Q: A phenylalanine side chain stands out from the strands at this site, on a thioesterase domain-containing protein from Enterococcus, and a 69-residue minibinder is modelled against it.

The target sequence is: MDLLQHLGIKILKATQDQVELTLKITEIHHQPYGYLHGGINGVLIETACSIGANSYLKDPHYAVGVDLQVSHLNKASSGTLRVIAKPNKVGQTLHFWEATILLDDQTIIATGHCTLLIK

The starting binder is: DDLSFTEEEWTQIIYDDFGDEVELEWSVDENGVISLLVSFPEYGERLTYRMYFDDTNGRLRIRRVARLS

Predicted complex (target, then binder):
Amino acid sequence: MDLLQHLGIKILKATQDQVELTLKITEIHHQPYGYLHGGINGVLIETACSIGANSYLKDPHYAVGVDLQVSHLNKASSGTLRVIAKPNKVGQTLHFWEATILLDDQTIIATGHCTLLIK
Amino acid sequence: DDLSFTEEEWTQIIYDDFGDEVELEWSVDENGVISLLVSFPEYGERLTYRMYFDDTNGRLRIRRVARLS
Repeated sequence: MDLLQHLGIKILKATQDQVELTLKITEIHHQPYGYLHGGINGVLIETACSIGANSYLKDPHYAVGVDLQVSHLNKASSGTLRVIAKPNKVGQTLHFWEATILLDDQTIIATGHCTLLIK
Repeated sequence: DDLSFTEEEWTQIIYDDFGDEVELEWSVDENGVISLLVSFPEYGERLTYRMYFDDTNGRLRIRRVARLS
């Protein structure tokens, strides 16, 4: 079972124009004081951007994340997260993607940018 | 390594991908930190990468931004 399955991350949409993930927050996602662990935001953003970049590729090529920048804007403790990632610039060797995480489709809790290198 | 390149190689990779759409600026701050600014002026996108030497042959890798949990 991979990391996404362990965390309960589901893919809602995976196209070259947009990737959407969802995650229902449970105790496994909490830091010791009951808030969503900030690392979950990083995993969600990098995963969404990586799926998007890989959607441009055929075997044996793949995308490797080489930079991840995340802004943590609001805390969360319960509810459902939706991650929306879109490409900013797509090259032959480099991709620049950005993503936003929404809580209950209302509150933006994080934004981020992922840089990927095509191998 | 597959993820480290010289300054010249990083520059060439980015220009090969984006041509005249992109502007690059290499800099070194007062602490000796090497940075690369990647700008797409018509799109309005600006990205700064901090770099570090991956080995002794002058190759640079993008330093991931540290996060406190």

How do they meet?

A: The structures here, and every verdict on binding, come from computation and not from measurement. That phenylalanine, target F96, touches binder F18, F40, L47 and Y49. The binder's helix lies against the target loop from G91 to T93, and its N-terminal loop reaches target V64 and K119. This design is the reference until a variant is predicted to bind better and replaces it.

Q: The first step changes the binder's D to N at position 2 and R to E at position 64. What happens?

A: D2 lies against target K119 and makes a backbone hydrogen bond to it, while R64, on strand 4, forms a salt bridge with target E46. The variant is predicted to bind worse and has no reliable placement. A glutamate facing E46 could be repelled, though either mutation may contribute.

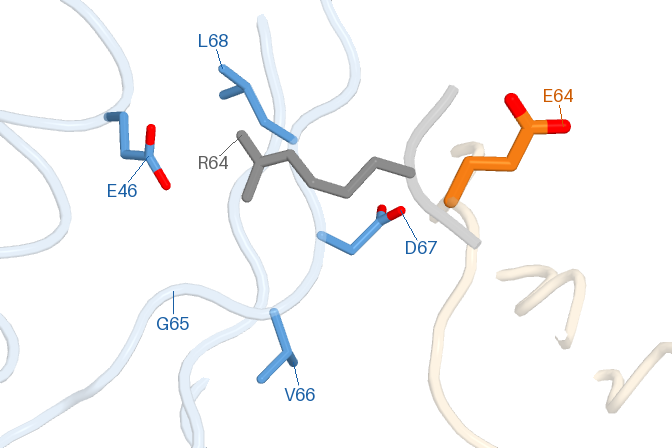
R to E at position 64, overlaid on the earlier pose near target E46, G65 and D67, with the old side chain gray, the new one orange and target residues blue. Dashes in these pictures mark polar contacts in a single prediction; some don't hold up in repeat predictions, and the text doesn't count them.

Q: What about Y to W at position 49 with I to R at position 62?

A: Y49, on strand 3, touches target D67, F96 and T115 and hydrogen bonds to T115. I62, on strand 4, rests on target D67. Predicted binding is worse, and the binder's position becomes uncertain. Tryptophan is bulkier and lacks the hydroxyl, which may matter, but its effect cannot be separated from the arginine's.

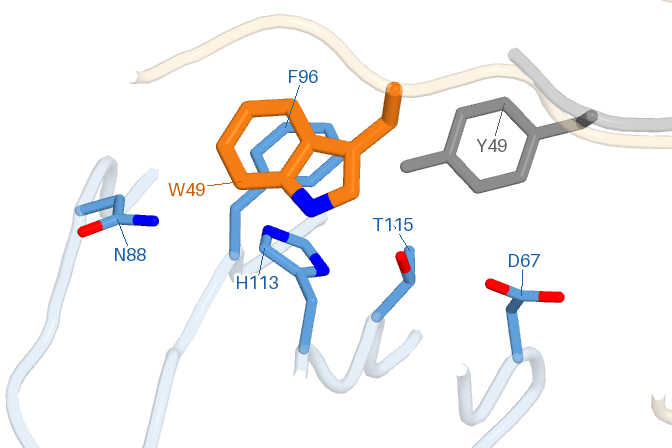
Y to W at position 49, overlaid on the earlier pose beside target D67, F96 and T115.

Q: And D to V at position 2 with D to L at position 17?

A: D2 meets target K119. D17, on the helix, nestles against target G91, Q92 and T93 and hydrogen bonds to the backbone of Q92, T93 and L94. This pair is predicted to bind far worse, with no dependable pose. Leucine's side chain cannot accept hydrogen bonds from backbone amides, a plausible cause, although position 2 changes too.

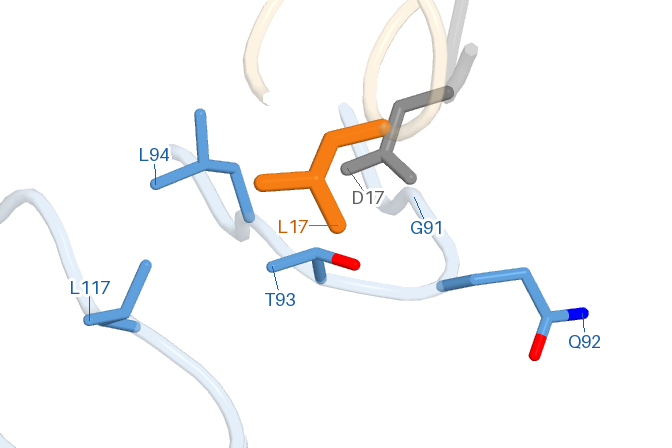
D to L at position 17, overlaid on the earlier pose by target G91, Q92, T93 and L94.

Q: How does F to D at position 40 fare alongside I to Y at position 62?

A: F40, on strand 2, lies against target K89 and F96, and I62 against target D67. The prediction is far worse binding, without a settled arrangement. A charge beside F96 is probably costly, and the larger residue at 62 may add to that.

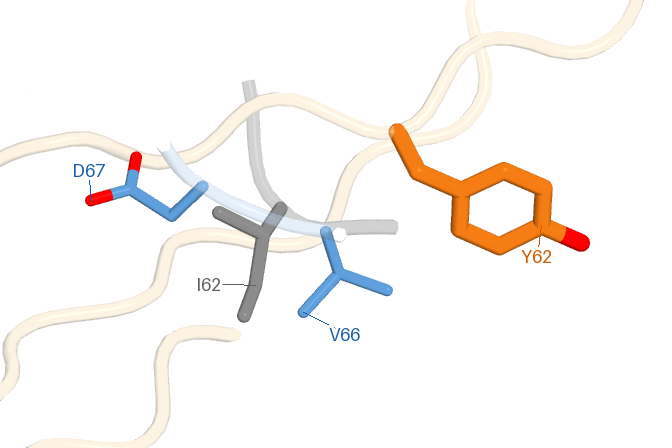
I to Y at position 62, overlaid on the earlier pose near target V66 and D67.

Q: What comes of L to V at position 3 with I to V at position 62?

A: L3, in the N-terminal loop, touches target V64, and I62 touches target D67. The variant is predicted to bind far better and becomes the reference. V3 now meets target L117, and V62 meets target V66. Binder R46 gains a salt bridge to target E98, and binder L47 reaches target N88 and K89, while hydrogen bonds from binder Y43 and E45 disappear. The smaller side chains may let the surfaces seat differently, but neither earns the credit alone.

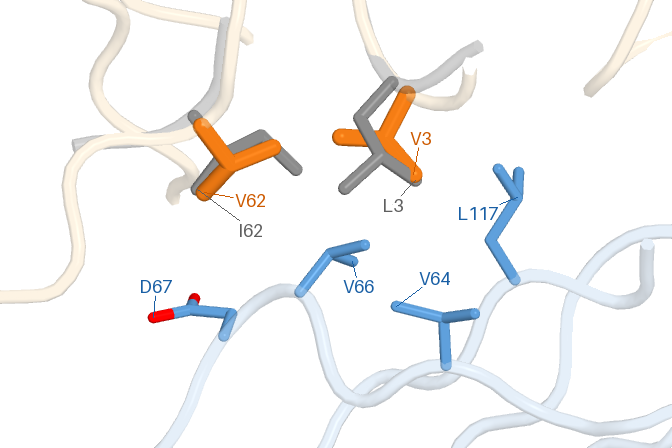
L to V at position 3 and I to V at position 62, with target V64, V66, D67 and L117.

Q: With both valines in place, what do D to N at position 2 and R to E at position 64 do?

A: D2 still holds target K119, and R64 bonds to target E46 and the backbone of G65. Here the pair is predicted to bind far worse. The binder shifts, N2 has no lasting partner, E64 only grazes target D67, and binder R46 loses its salt bridge. Losing polar links at both positions likely contributes.

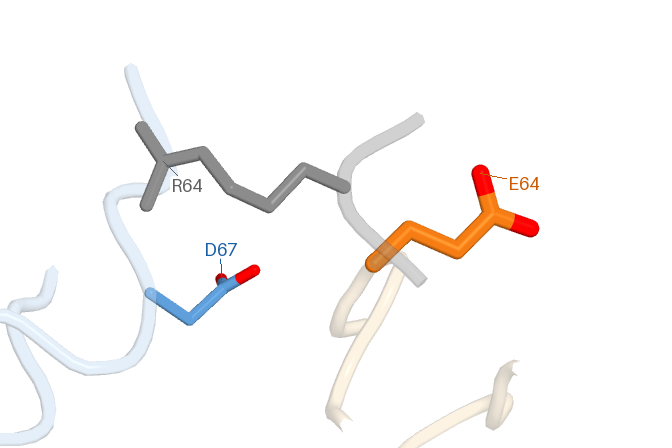
R to E at position 64 near target D67, with the old binder overlaid on the new pose.

Q: What about F to L at position 40 alone?

A: F40 sits against target K89 and F96. With leucine, the design is predicted to bind far worse and cannot be placed with confidence. Being hydrophobic seems insufficient here, so the ring's size or flat face probably matters.

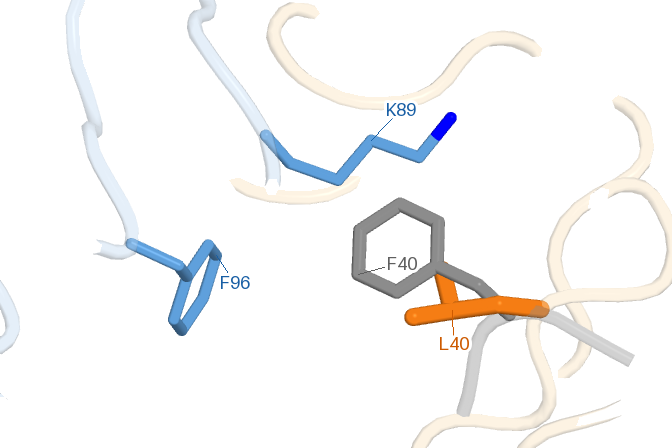
F to L at position 40, overlaid on the earlier pose beside target K89 and F96.

Q: And F to I at position 18?

A: From the helix, F18 spans target K89, V90, G91, L94 and F96. Far worse binding is predicted. I18 keeps only F96, and although binder V38 and Y49 find new contacts, binder V3 leaves target L117. A short, branched side chain apparently cannot cover what the ring does.

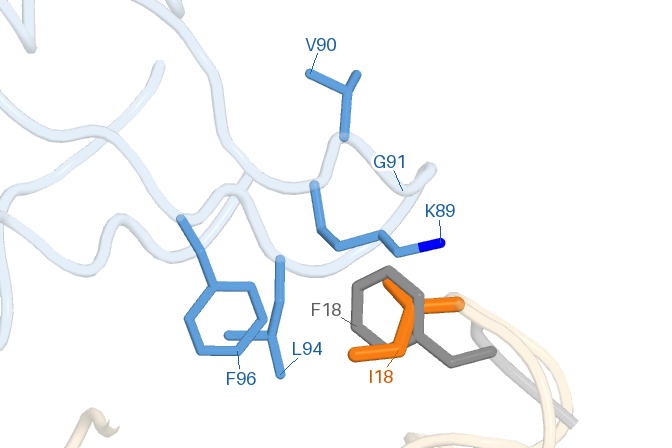
F to I at position 18, with target K89, V90, G91, L94 and F96.

Q: How does F to L at position 18 compare?

A: It replaces the same ring on the same patch, and it too is predicted to bind far worse than the reference. L18 touches only target K89, the binder moves, and salt bridges to target K89 and E98 are lost. Both isomers fall short, suggesting that the missing ring matters more than the branching.

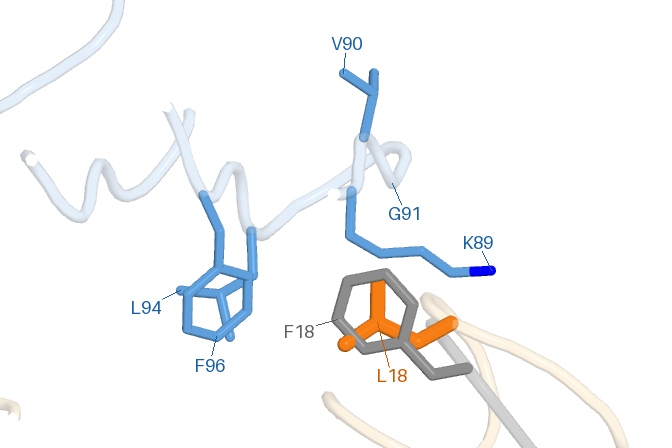
F to L at position 18, with target K89, V90, G91, L94 and F96.

Q: What does Y to M at position 49 do?

A: In this reference, Y49 hydrogen bonds to target N88 and lies against F96 and H113. The mutant is predicted to bind worse. M49 contacts target D67, F96 and T115, but that packing probably does not repay the lost ring and hydroxyl.

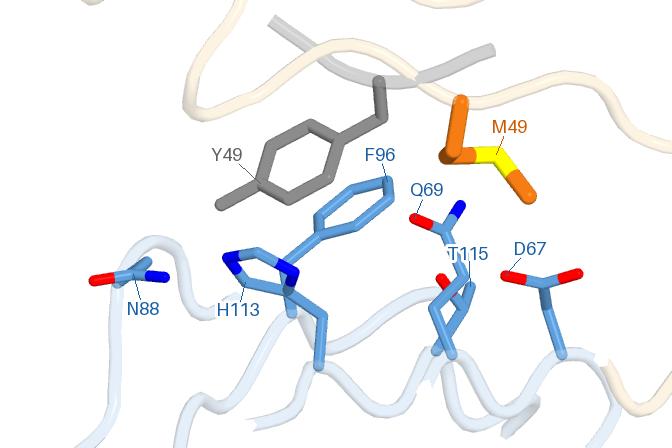
Y to M at position 49, among target D67, N88, F96, H113 and T115.

Q: What about A to E at position 66?

A: A66, on strand 4, just brushes target L68. This step is predicted to bind better, so E66 joins the two valines in the reference. The glutamate has no stable target contact, but the pose shifts. Binder V65 now makes a backbone hydrogen bond to target D67 and rests on D67 and T115. Meanwhile binder F18 leaves target L94 and F96, and binder R46 loses target E98. The benefit seems indirect, and the contacts do not show why glutamate brings it.

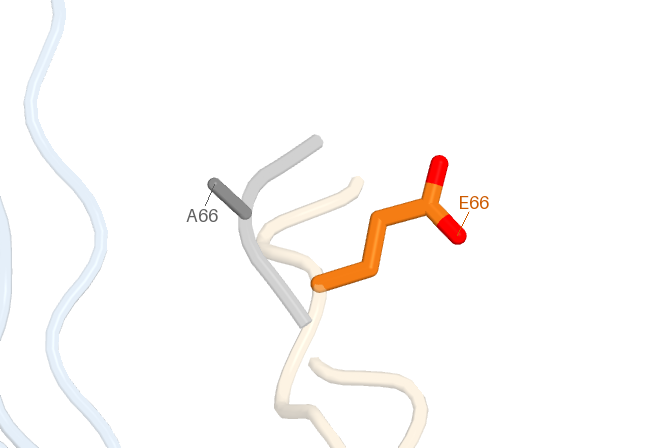
A to E at position 66, with the old binder overlaid on the new pose and no target residue near enough to draw.

Q: And R to H at position 63 with V to N at position 65?

A: Both are on strand 4, where R63 skims target D67 and V65 has its new hold on D67 and T115. Binding is predicted to be far worse. In a shifted pose, H63 stays marginal and N65 only brushes target D67, L68 and Q69. Binder R67 also loses its salt bridge to target E98 and its contact with H113. Asparagine suits strands less than valine and may undo the backbone bond, though this step does not isolate it.

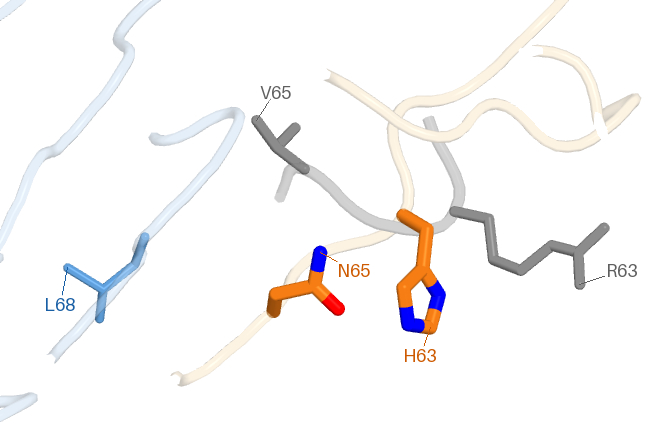
V to N at position 65 and R to H at position 63 near target L68, with the old binder overlaid on the new pose.

Q: What follows from W to Y at position 10 with R to K at position 63?

A: W10, on the helix, leans on target L117, and R63 has only its light contact with target D67. Conservative as both mutations look, the variant is predicted to bind far worse, with no trustworthy pose. Losing tryptophan's broad surface is one possible cause, but the lysine cannot be cleared.

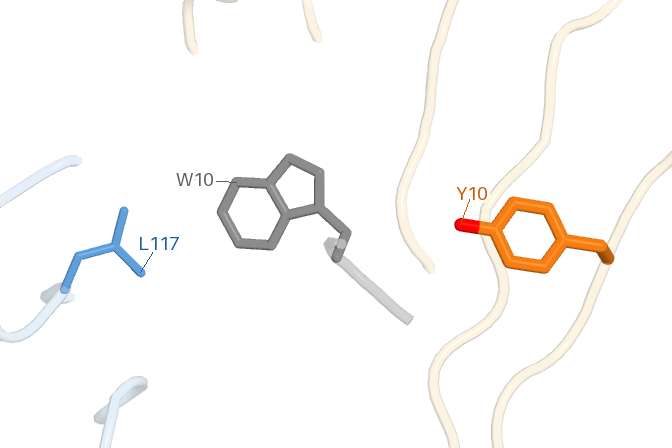
W to Y at position 10, overlaid on the earlier pose beside target L117.

Q: What does F to D at position 40 do by itself?

A: F40 still covers target K89 and F96. Aspartate is predicted to make binding far worse. D40 forms a salt bridge with K89 but gives up F96. The helix gains contacts with target L94 and F96, while binder V3 and W10 leave target L117. As with leucine, the ring appears hard to replace, even with a complementary charge.

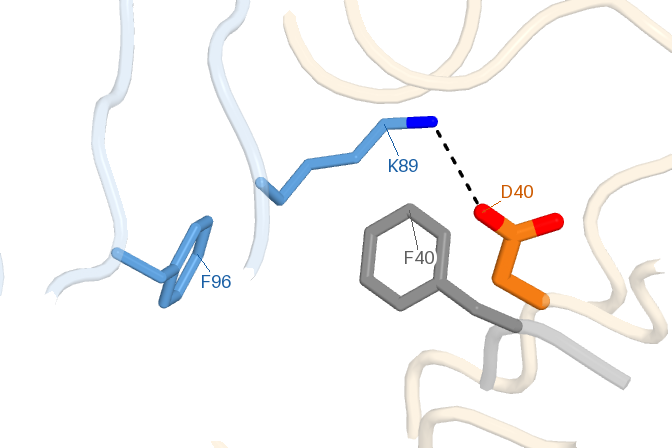
F to D at position 40, with target K89 and F96.

Q: How about F to S at position 18 with Y to G at position 49?

A: F18 now lies along target K89, V90 and G91, and Y49 bonds to target N88 and touches F96. The design is predicted to bind far worse, and no clear pose emerges. Removing both rings probably strips away much of the packing, and glycine may also loosen the strand.

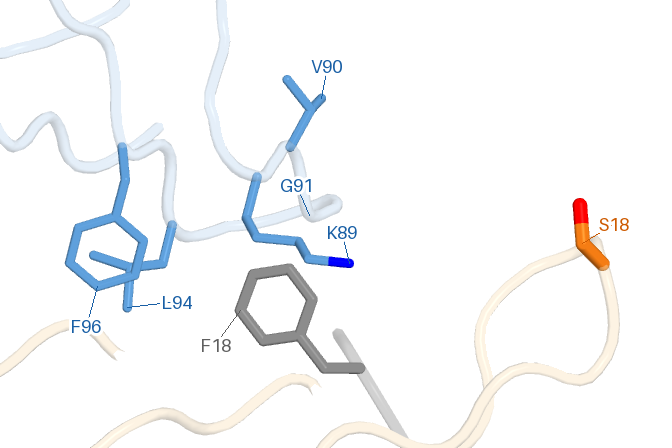
F to S at position 18, overlaid on the earlier pose near target K89, V90, G91 and F96.

Q: And D to K at position 2 with I to V at position 14?

A: D2 has its backbone bond to target K119, and I14, on the helix, touches target L94. Predicted binding is about the same, so the reference stays. K2 lies against K119 without the bond, and V14 hardly reaches L94. New contacts, from binder F18 to target F96 and binder M51 to target L94, may compensate.

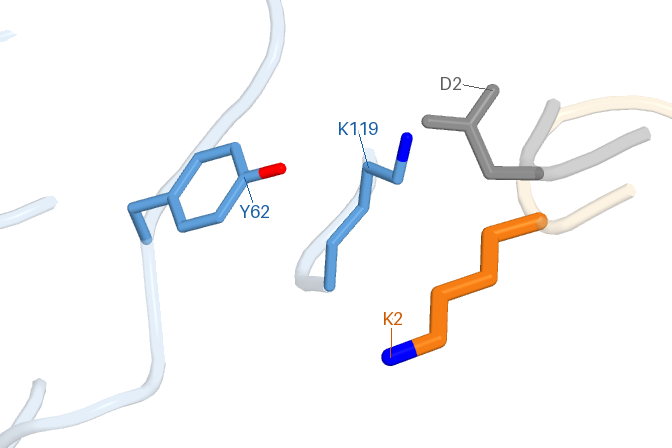
D to K at position 2, with target Y62 and K119.

Q: What about I to L at position 14?

A: I14 rests on target L94. The mutation leaves predicted binding essentially unchanged and is not kept. L14 still meets L94, and binder F18 and M51 gain the same contacts as in the previous step. This position seems to tolerate different aliphatic shapes.

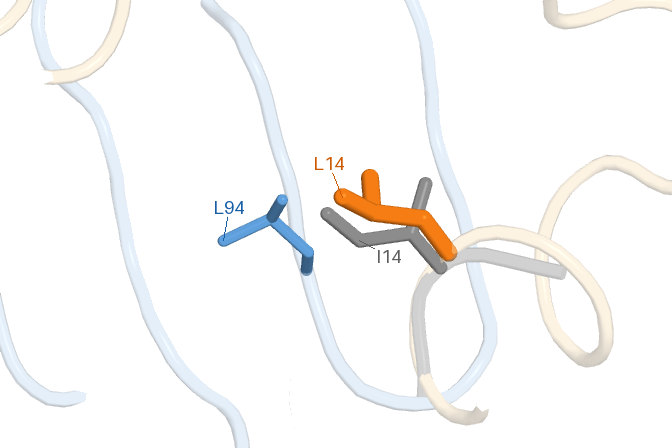
I to L at position 14, beside target L94.

Q: What happens with V to F at position 65?

A: V65 makes its backbone bond to target D67 and sits against D67 and T115. The variant is predicted to bind far worse. F65 spreads over target V66, D67, L94, F96 and T115, but the backbone bond is gone. Binder V3 and V62 lose target V66, and binder D2 loses its packing against target K119. The ring may wedge the strand away from the target.

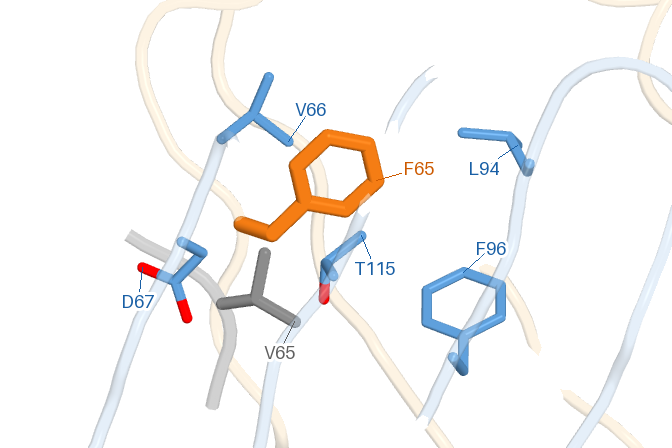
V to F at position 65, among target V66, D67, L94, F96 and T115.

Q: Which design comes out best overall?

A: The one carrying L to V at position 3, I to V at position 62 and A to E at position 66. It is predicted to bind far better than the start, with a confidently modelled interface.

Its sequence is: DDVSFTEEEWTQIIYDDFGDEVELEWSVDENGVISLLVSFPEYGERLTYRMYFDDTNGRLRVRRVERLS

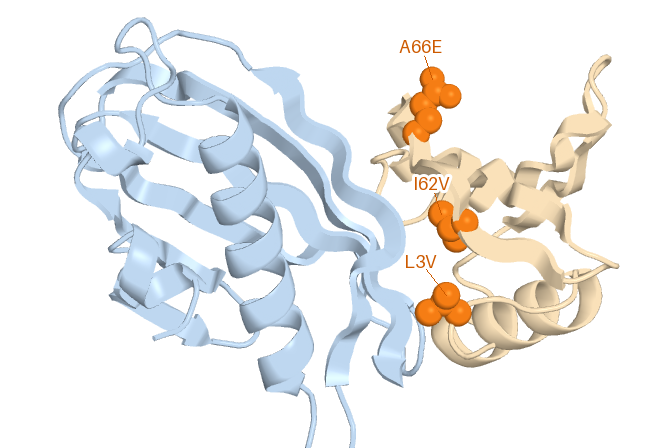
The whole final complex, with the target pale blue, the binder pale orange and the side chains that differ from the start as orange spheres.

Q: So what does this target want from a binder?

A: The predictions favor aromatic residues around target K89 and F96: phenylalanine at binder positions 18 and 40, and tyrosine at 49, which also hydrogen bonds to target N88. They favor compact side chains near target V66 and D67, with valines at 3 and 62, supported as a pair, and valine at 65, where the backbone bonds to D67. Glutamate at 66 is favored too, apparently indirectly.

Binder D17, bonded to the backbone of the target loop, and binder W10, against target L117, look worth keeping, though the evidence comes from paired mutations. Salt bridges from binder E21 and R67 to target K89 and E98 complete the modelled interface, and position 14 appears to accept several aliphatic residues.

The predictions argue against trading the rings for aliphatic or polar side chains, and against bulk at 65. An added salt bridge or wider contact at one position can still come with worse predicted binding overall.